Engineer: The target is a MerR family transcriptional regulator from Bacillales, possibly just one domain of it.

Target sequence: MKRISQRRVSHLIESLRDKKVMMIGTVAEITGLSERQIRYYEQKQLIFPFRTATGNRKYSFSDIEKLIEIAEKVEEGVRTSEILEDLNRAERSSISNKELIQGQINSHFRQSGRK

Starting minibinder: MSEKEELKKIFEELLKEALPEEFKENEDLFSDIVKAFVKRFGGAFIRIARYIKKKDPKARKEFLKFFEELIKEAAKKLLQ

In silico complex, binder last:
Amino acid sequence: MKRISQRRVSHLIESLRDKKVMMIGTVAEITGLSERQIRYYEQKQLIFPFRTATGNRKYSFSDIEKLIEIAEKVEEGVRTSEILEDLNRAERSSISNKELIQGQINSHFRQSGRK
Amino acid sequence: MSEKEELKKIFEELLKEALPEEFKENEDLFSDIVKAFVKRFGGAFIRIARYIKKKDPKARKEFLKFFEELIKEAAKKLLQ
């Protein structure tokens, strides 16, 4: 048995989360969304499935995570337009949050940190 | 509070079932694998698991089956 390092484990596992392996039928069963809804959210660029040579769609864990976030809002009665706005806003806030944390740690906040 | 510890136990159970015995005999290696899965998949797994708990048992079975196969694939690549 070859010696296996934590670095190799972490690298491999990192790639697995984004690996496109799930067919749309399985995704629909997991999320409770219809295949039509799933394709609609692809059209709106909220998820990015891989298209196989035969035209089938494959999804990753990251795609499922996003779709479940959407499915939860749908169950709450949130309108599609609001779901799209909320997800776009959350994505921008997440980016800003990373910049804030790094800026505070390094004593250089992009907006107010003046280095 | 105990969510991270509960997640760790869930991954330990799944990995014990899916991994070859050689990965489980080395406690340091097994612990590292569990930590890596918790780090990379923890948030996603919790969100999916909570959602599926409210849903059809069939969905839970399909998700766990898929996750187990993903672990087996990872183990094969680590042996190469």

Analyst: Every structure and binding outcome here is computed rather than measured.

Engineer: The first candidate has Phe66Thr and Glu73Gly. The binder's Phe66 rests against target Val21, Met22 and Phe61, and its Glu73 forms a salt bridge with target Lys19. Are these swaps positive, negative or null for predicted affinity?

Analyst: Negative, most likely. No dependable bound arrangement emerges, so the starting design stays. Removing a large hydrophobic side chain and a charge pair could both matter, and their effects can't be separated.

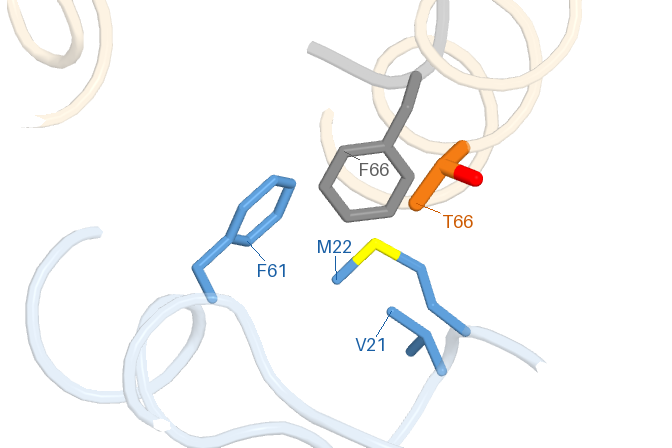
Phe66Thr beside target Val21, Met22 and Phe61, with the old side chain gray, the new one orange and target residues blue. Each close-up shows one of several predicted models, with close polar atoms joined by dashes; the text counts only contacts that most of the models share.

Engineer: Now take Leu78Met and Leu79Ala. The binder's Leu78 sits against target Ile4, Arg8, Val9 and Leu12, with a backbone hydrogen bond to Arg8, while Leu79 has no lasting contact. Any binding penalty?

Analyst: Yes, a predicted penalty, and the binder's placement becomes uncertain. Branched leucine may fill that patch better than flexible methionine, though losing Leu79 could also contribute. Neither swap is kept.

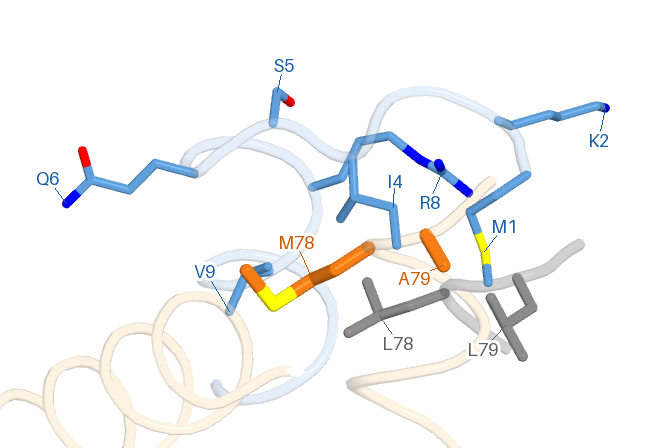
Leu78Met and Leu79Ala overlaid near target Ile4, Arg8 and Val9.

Engineer: The binder's Phe41, in helix 3, contacts target Ile13, Leu16, Arg17 and Phe61. Would you label Phe41Ala a gain, a loss or neutral?

Analyst: Roughly neutral for predicted binding, so Phe41 stays. Alanine only grazes target Arg17 and Glu65, but the binder shifts and its Phe37 reaches target Arg17 and Phe61. That neighbouring ring may compensate.

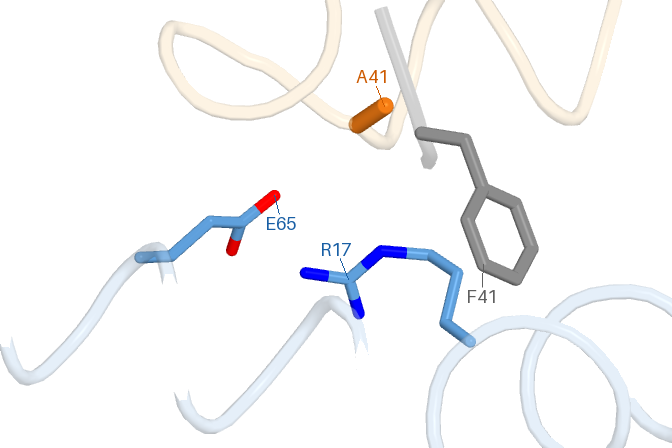
Phe41Ala with target Arg17 and Glu65, the old binder overlaid on the new pose.

Engineer: The binder's Ala44 lies against target Glu65. What does Ala44Gln do to binding?

Analyst: It is predicted to impair binding, with no reliable placement, so alanine remains. This face of the helix may sit too close to the target for a long side chain.

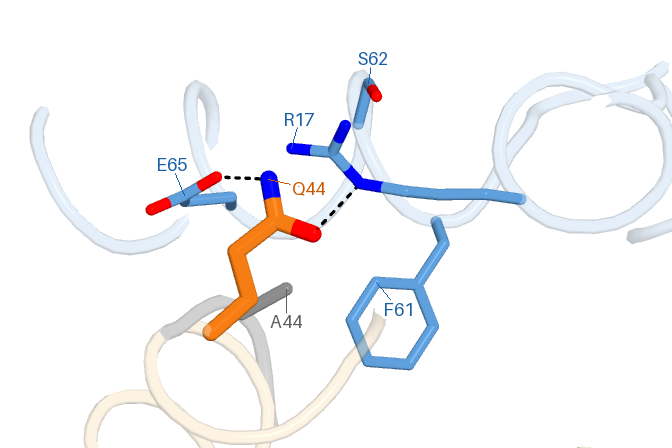
Ala44Gln near target Arg17, Phe61, Ser62 and Glu65.

Engineer: The binder's Ala36 only brushes target Val9, Ser10 and Ile13. Does Ala36Glu compromise binding relative to the best design so far?

Analyst: No, it's a predicted improvement, and it carries forward. Glu36 hydrogen-bonds to target Ser10 and lies against Ser10 and Ile13. Glutamate probably spans a gap that alanine leaves open, offering its carboxylate to the serine hydroxyl. The binder's Arg40 also no longer sits close to the like-charged target Arg17.

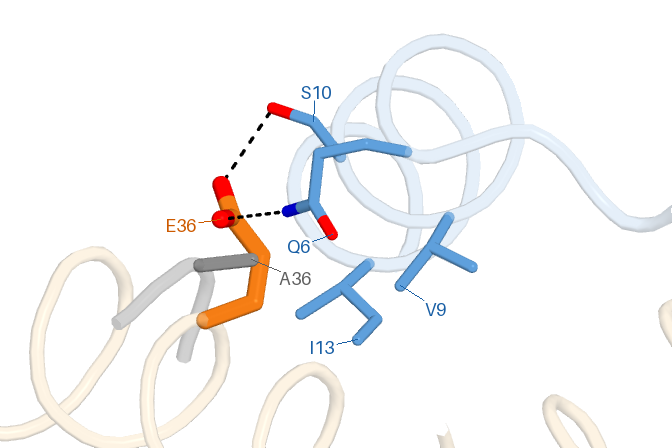
Ala36Glu beside target Gln6, Val9, Ser10 and Ile13.

Engineer: Next come Asp32Tyr and Phe66Ile. The binder's Asp32 touches target Gln6, and Phe66 covers target Val21, Met22 and Phe61. Is this a worse binder?

Analyst: Yes, it is expected to bind worse, and both swaps are dropped. Tyr32 adds target Ser10, while Ile66 keeps Met22 and trades Val21 and Phe61 for Thr26. The binder's Ile48 also loses target Phe61, so poorer coverage of that ring may outweigh the additions.

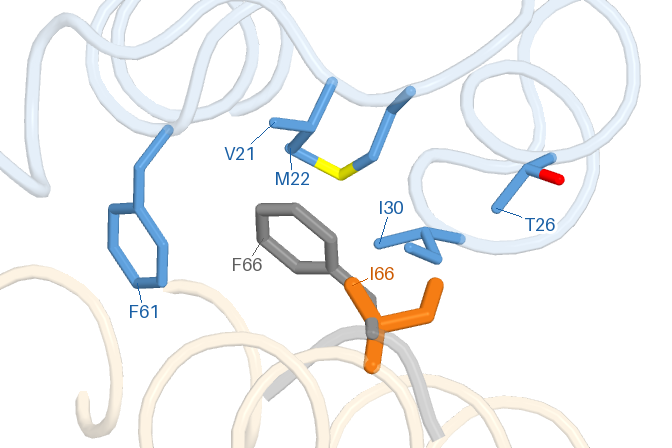
Phe66Ile among target Val21, Met22, Thr26, Ile30 and Phe61.

Engineer: How do you rate Glu36Asp with Phe41Val? The binder's Glu36 bonds to target Ser10 and touches Ile13, while Phe41 meets target Ile13, Leu16, Arg17 and Phe61.

Analyst: Strongly negative in the prediction, with no settled pose, so neither stays. Aspartate may be too short for the serine, and valine suits a helix poorly. Lost bulk at 41 is a doubtful explanation alone, since alanine is tolerated in the starting design.

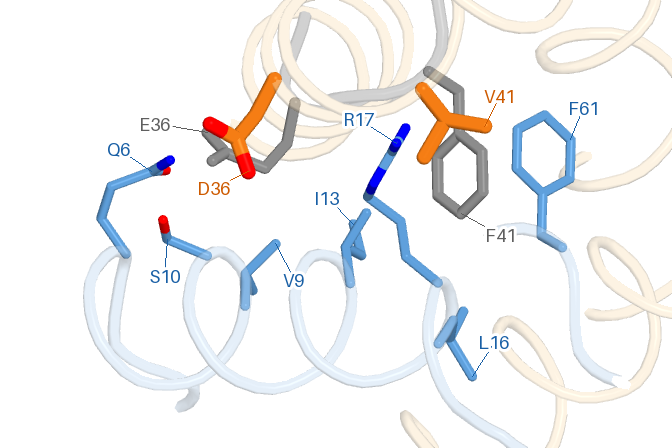
Glu36Asp and Phe41Val overlaid near target Ser10, Ile13, Leu16, Arg17 and Phe61.

Engineer: The binder's Asn26 sits in a loop without any regular target contact. Is there a penalty from Asn26His?

Analyst: Yes, a large predicted one, and the bound arrangement becomes unreliable. Asparagine stays. The contacts don't explain this, although asparagine often supports turns and might help position the following helix.

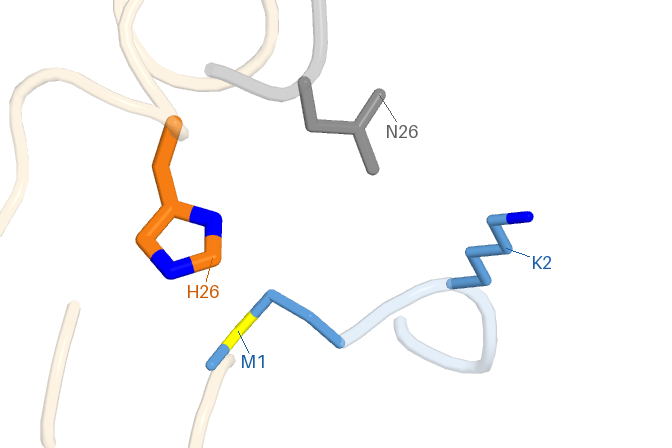
Asn26His overlaid near target Met1 and Lys2.

Engineer: Consider Phe41His with Leu78Trp. The binder's Phe41 contacts target Ile13, Leu16, Arg17 and Phe61, and Leu78 nestles against target Ile4, Val9 and Leu12. Gain, loss or neutral?

Analyst: A large predicted loss, with no trustworthy pose, and neither is adopted. Histidine brings polarity to a mostly oily surface, and tryptophan may overfill the leucine's space. Either could be responsible.

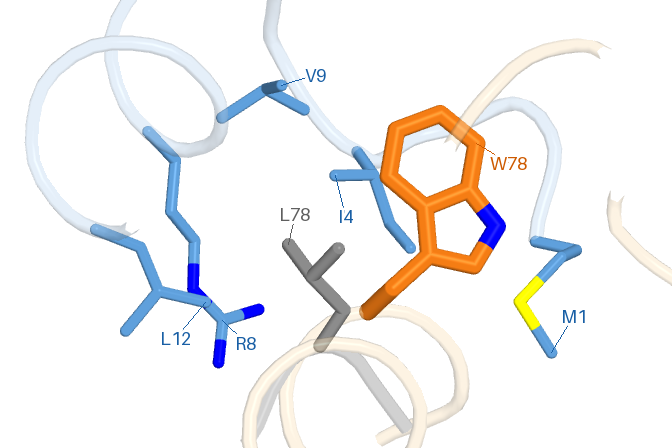
Leu78Trp overlaid near target Ile4, Arg8, Val9 and Leu12.

Engineer: This candidate combines Tyr51Arg, Phe66Asp and Ala74Asn. The binder's Tyr51 hydrogen-bonds to the backbone of target Thr31 and touches Thr31, Ile68, Ala71 and Glu72. Phe66 covers target Val21, Met22 and Phe61, and Ala74 skims target Leu12 and Leu16. What happens to binding?

Analyst: It is predicted to suffer badly, with no clear placement, so all three are discarded. Aspartate and asparagine would put polar groups against hydrophobic surfaces, which is plausibly costly. Arginine's own effect can't be read from this combination.

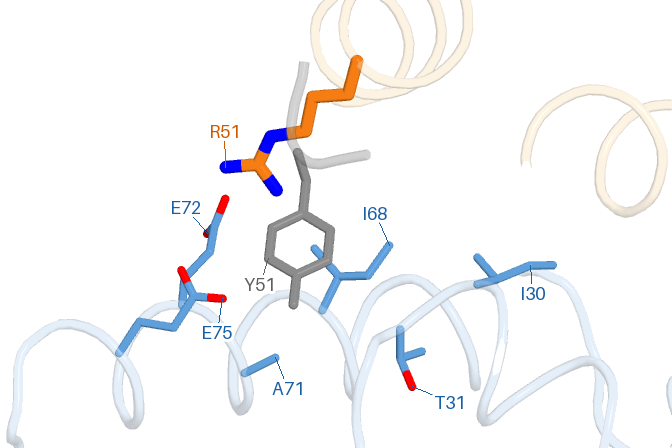
Tyr51Arg overlaid near target Ile30, Thr31, Ile68, Glu72 and Glu75.

Engineer: The binder's Ile33 now only grazes target Val9 and Ile13, and Phe66 still meets target Val21, Met22 and Phe61. Do Ile33Val and Phe66Met compromise binding?

Analyst: No, they're a computed improvement, and both join the best design so far. The binder shifts, with Val33 settling on target Val9 and Met66 holding Val21 and Met22. Its Phe23 gains target Leu12, and its Arg47 gains target Ile30. Smaller or more flexible hydrophobic side chains may allow this reseating, but neither swap earns the credit alone.

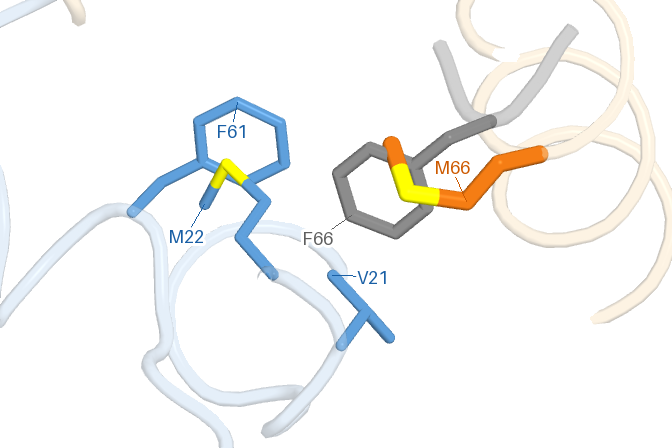
Phe66Met with target Val21, Met22 and Phe61, the old binder overlaid on the new pose.

Engineer: In that pose, the binder's Phe41 touches target Arg17 and Phe61, and Met66 touches target Val21 and Met22. Is the binder worse after Phe41Ile and Met66Phe?

Analyst: Yes, it is predicted to bind far worse and has no dependable pose, so both are rejected. Isoleucine branches near the backbone and may fit awkwardly, while the restored ring at 66 may not suit the shifted arrangement.

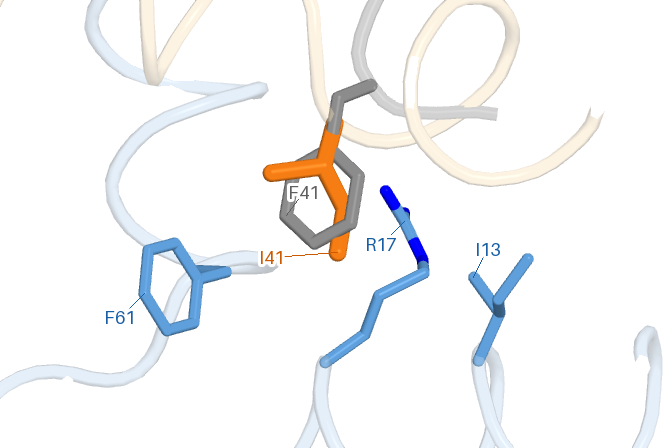
Phe41Ile overlaid near target Ile13, Arg17 and Phe61.

Engineer: Rate Glu36Ala with Met66Leu. The binder's Glu36 currently rests on target Val9 and Ile13, and Met66 on target Val21 and Met22.

Analyst: Strongly negative, most likely, and neither is retained. The modelled pose moves, Ala36 merely brushes target Ile13, and Leu66 makes no sustained contact. The binder's Arg40 also loses its backbone hydrogen bond with target Arg17. Both replacements probably lack the reach these sites need.

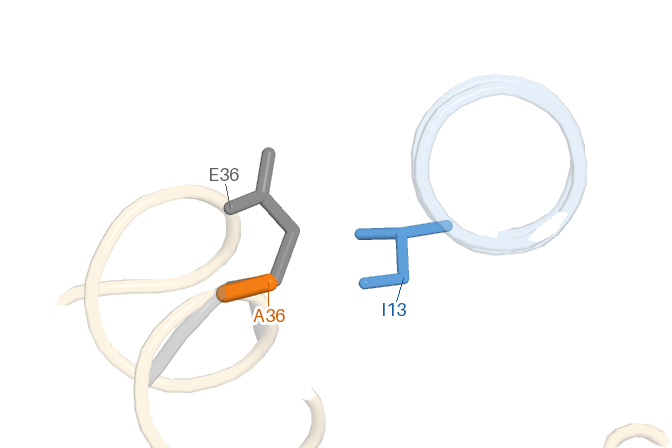
Glu36Ala with target Ile13, the old binder overlaid on the new pose.

Engineer: Take Ala44Gly, Asp56Ser and Lys77Glu. The binder's Ala44 skims target Ile64 and Ile68, its loop residue Asp56 has no steady partner, and its Lys77 sits near the like-charged target Lys19. Any penalty?

Analyst: None; the prediction shows a bonus, and all three carry forward. The binder shifts again. Gly44 lightly touches target Phe61 and Glu65, Ser56 grazes target Glu29, and Glu77 lies on target Leu12. The binder's Glu36 regains target Ser10, and its Phe41 regains target Leu16. Relieved charge repulsion and extra room at 44 are plausible reasons, though untested separately.

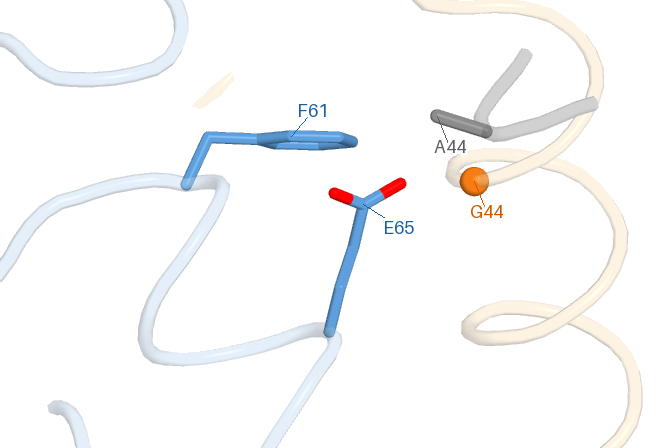
Ala44Gly with target Phe61 and Glu65, the old binder overlaid on the new pose.

Engineer: How would you label Tyr51Arg with Ile52Ala? The binder's Tyr51 bonds to target Thr31's backbone and contacts Thr31, Ile68, Ala71 and Glu72, while Ile52 leans on target Ile30.

Analyst: A predicted gain, and this becomes the best design so far. Arg51 hydrogen-bonds to the backbones of target Ile30 and Thr31, lies along them and Ile68, and forms a salt bridge with Glu75. Ala52 hardly touches target Ile30, which the binder's Ile48 now covers. Arginine seems suited to backbone oxygens beside an acid, and alanine may give it room. That suggests the earlier loss with Tyr51Arg comes from its companions or its different background.

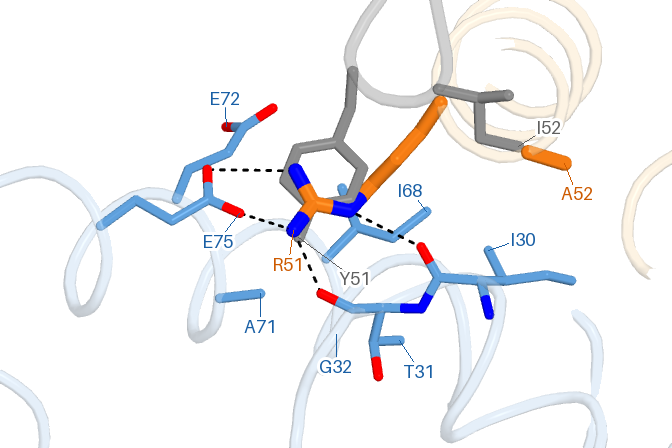
Tyr51Arg and Ile52Ala near target Ile30, Thr31, Ile68 and Glu75.

Engineer: The binder's Phe41 contacts target Ile13, Leu16, Arg17 and Phe61, Lys55 pairs with target Glu75, and Met66 touches target Val21 and Met22. What do Phe41Ile, Lys55Arg and Met66Phe do together?

Analyst: They are expected to impair binding, so none is kept. Ile41 loses target Ile13 and Leu16, and Arg55 gives up the salt bridge to touch target Gly32. Phe66 adds target Phe61, apparently too little to offset those losses.

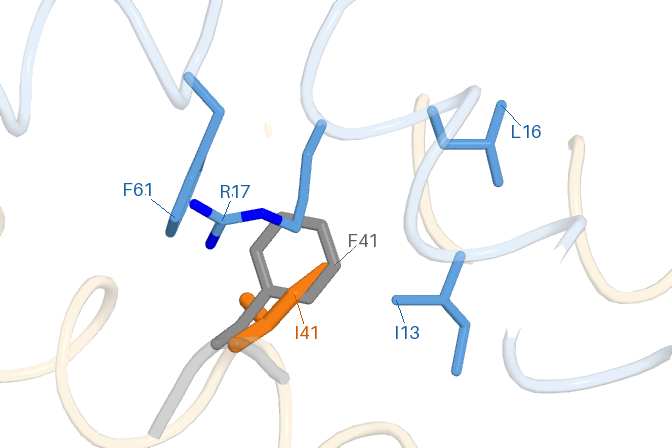
Phe41Ile among target Ile13, Leu16, Arg17 and Phe61.

Engineer: The binder's Lys35, in helix 3, has no persistent target contact. Does Lys35Asp compromise binding?

Analyst: No, it roughly matches the best design so far in the prediction, and lysine stays. Aspartate finds no partner either, which probably explains why reversing the charge matters little.

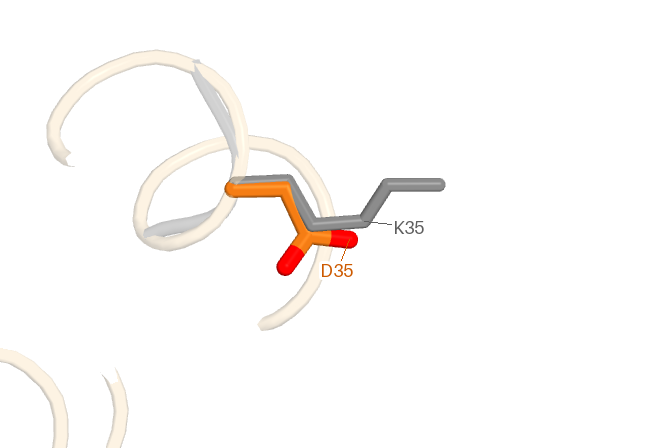
Lys35Asp, with no target residue close enough to be drawn.

Engineer: Now take Phe41Ile and Lys55Arg, leaving Met66 alone. Again, the binder's Phe41 covers target Ile13, Leu16, Arg17 and Phe61, and Lys55 pairs with target Glu75. Is this a worse binder?

Analyst: Yes, it is predicted to bind worse, so the pair is dropped. Ile41 retains only target Arg17. Arg55 bonds to target Glu29's backbone and touches Ile30, Thr31 and Gly32, but again lacks the salt bridge. The pair loses even without Met66Phe, though each swap's share is unknown.

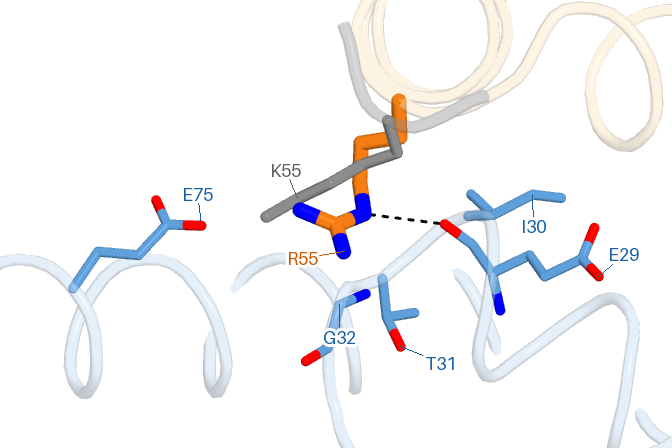
Lys55Arg near target Glu29, Ile30, Thr31, Gly32 and Glu75.

Engineer: Which design is best overall?

Analyst: The one carrying Ile33Val, Ala36Glu, Ala44Gly, Tyr51Arg, Ile52Ala, Asp56Ser, Phe66Met and Lys77Glu. It is predicted to bind far better than the starting design, with a confidently modelled interface.

Final sequence: MSEKEELKKIFEELLKEALPEEFKENEDLFSDVVKEFVKRFGGGFIRIARRAKKKSPKARKEFLKMFEELIKEAAKELLQ

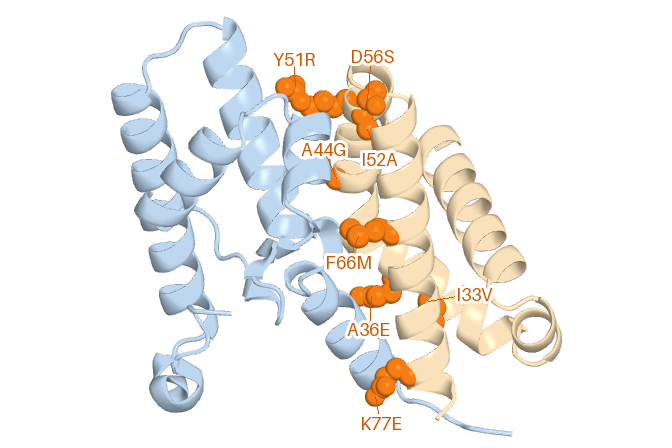
The whole final complex, with the target pale blue, the binder pale orange and side chains that differ from the start as orange spheres.

Engineer: What does this target want from a binder?

Analyst: The predictions favor a hydrophobic face on helices 3 and 4. The binder's Phe41, Ile48, Phe63 and Phe67 gather around target Phe61, while Phe37 covers target Ile13 and Leu70 covers target Leu16. Flexible Met66 suits target Val21 and Met22, and Leu78 fits against target Ile4, Val9 and Leu12.

Around that face, they favor long polar side chains with matching partners. The binder's Glu36 reaches target Ser10, Arg40 pairs with target Glu14, and Glu73 with target Lys19. Its Arg47 meets target Glu72, while Arg51 and Lys55 meet target Glu75. Small residues at 44 and 52 accompany the best fit.

They disfavor glutamine at binder position 44 and histidine in place of loop residue Asn26. With less certainty, because these swaps come in combinations, they also argue against polar residues at 66, valine, isoleucine or histidine at 41, a shorter side chain at 36, arginine at 55, and methionine or tryptophan at 78.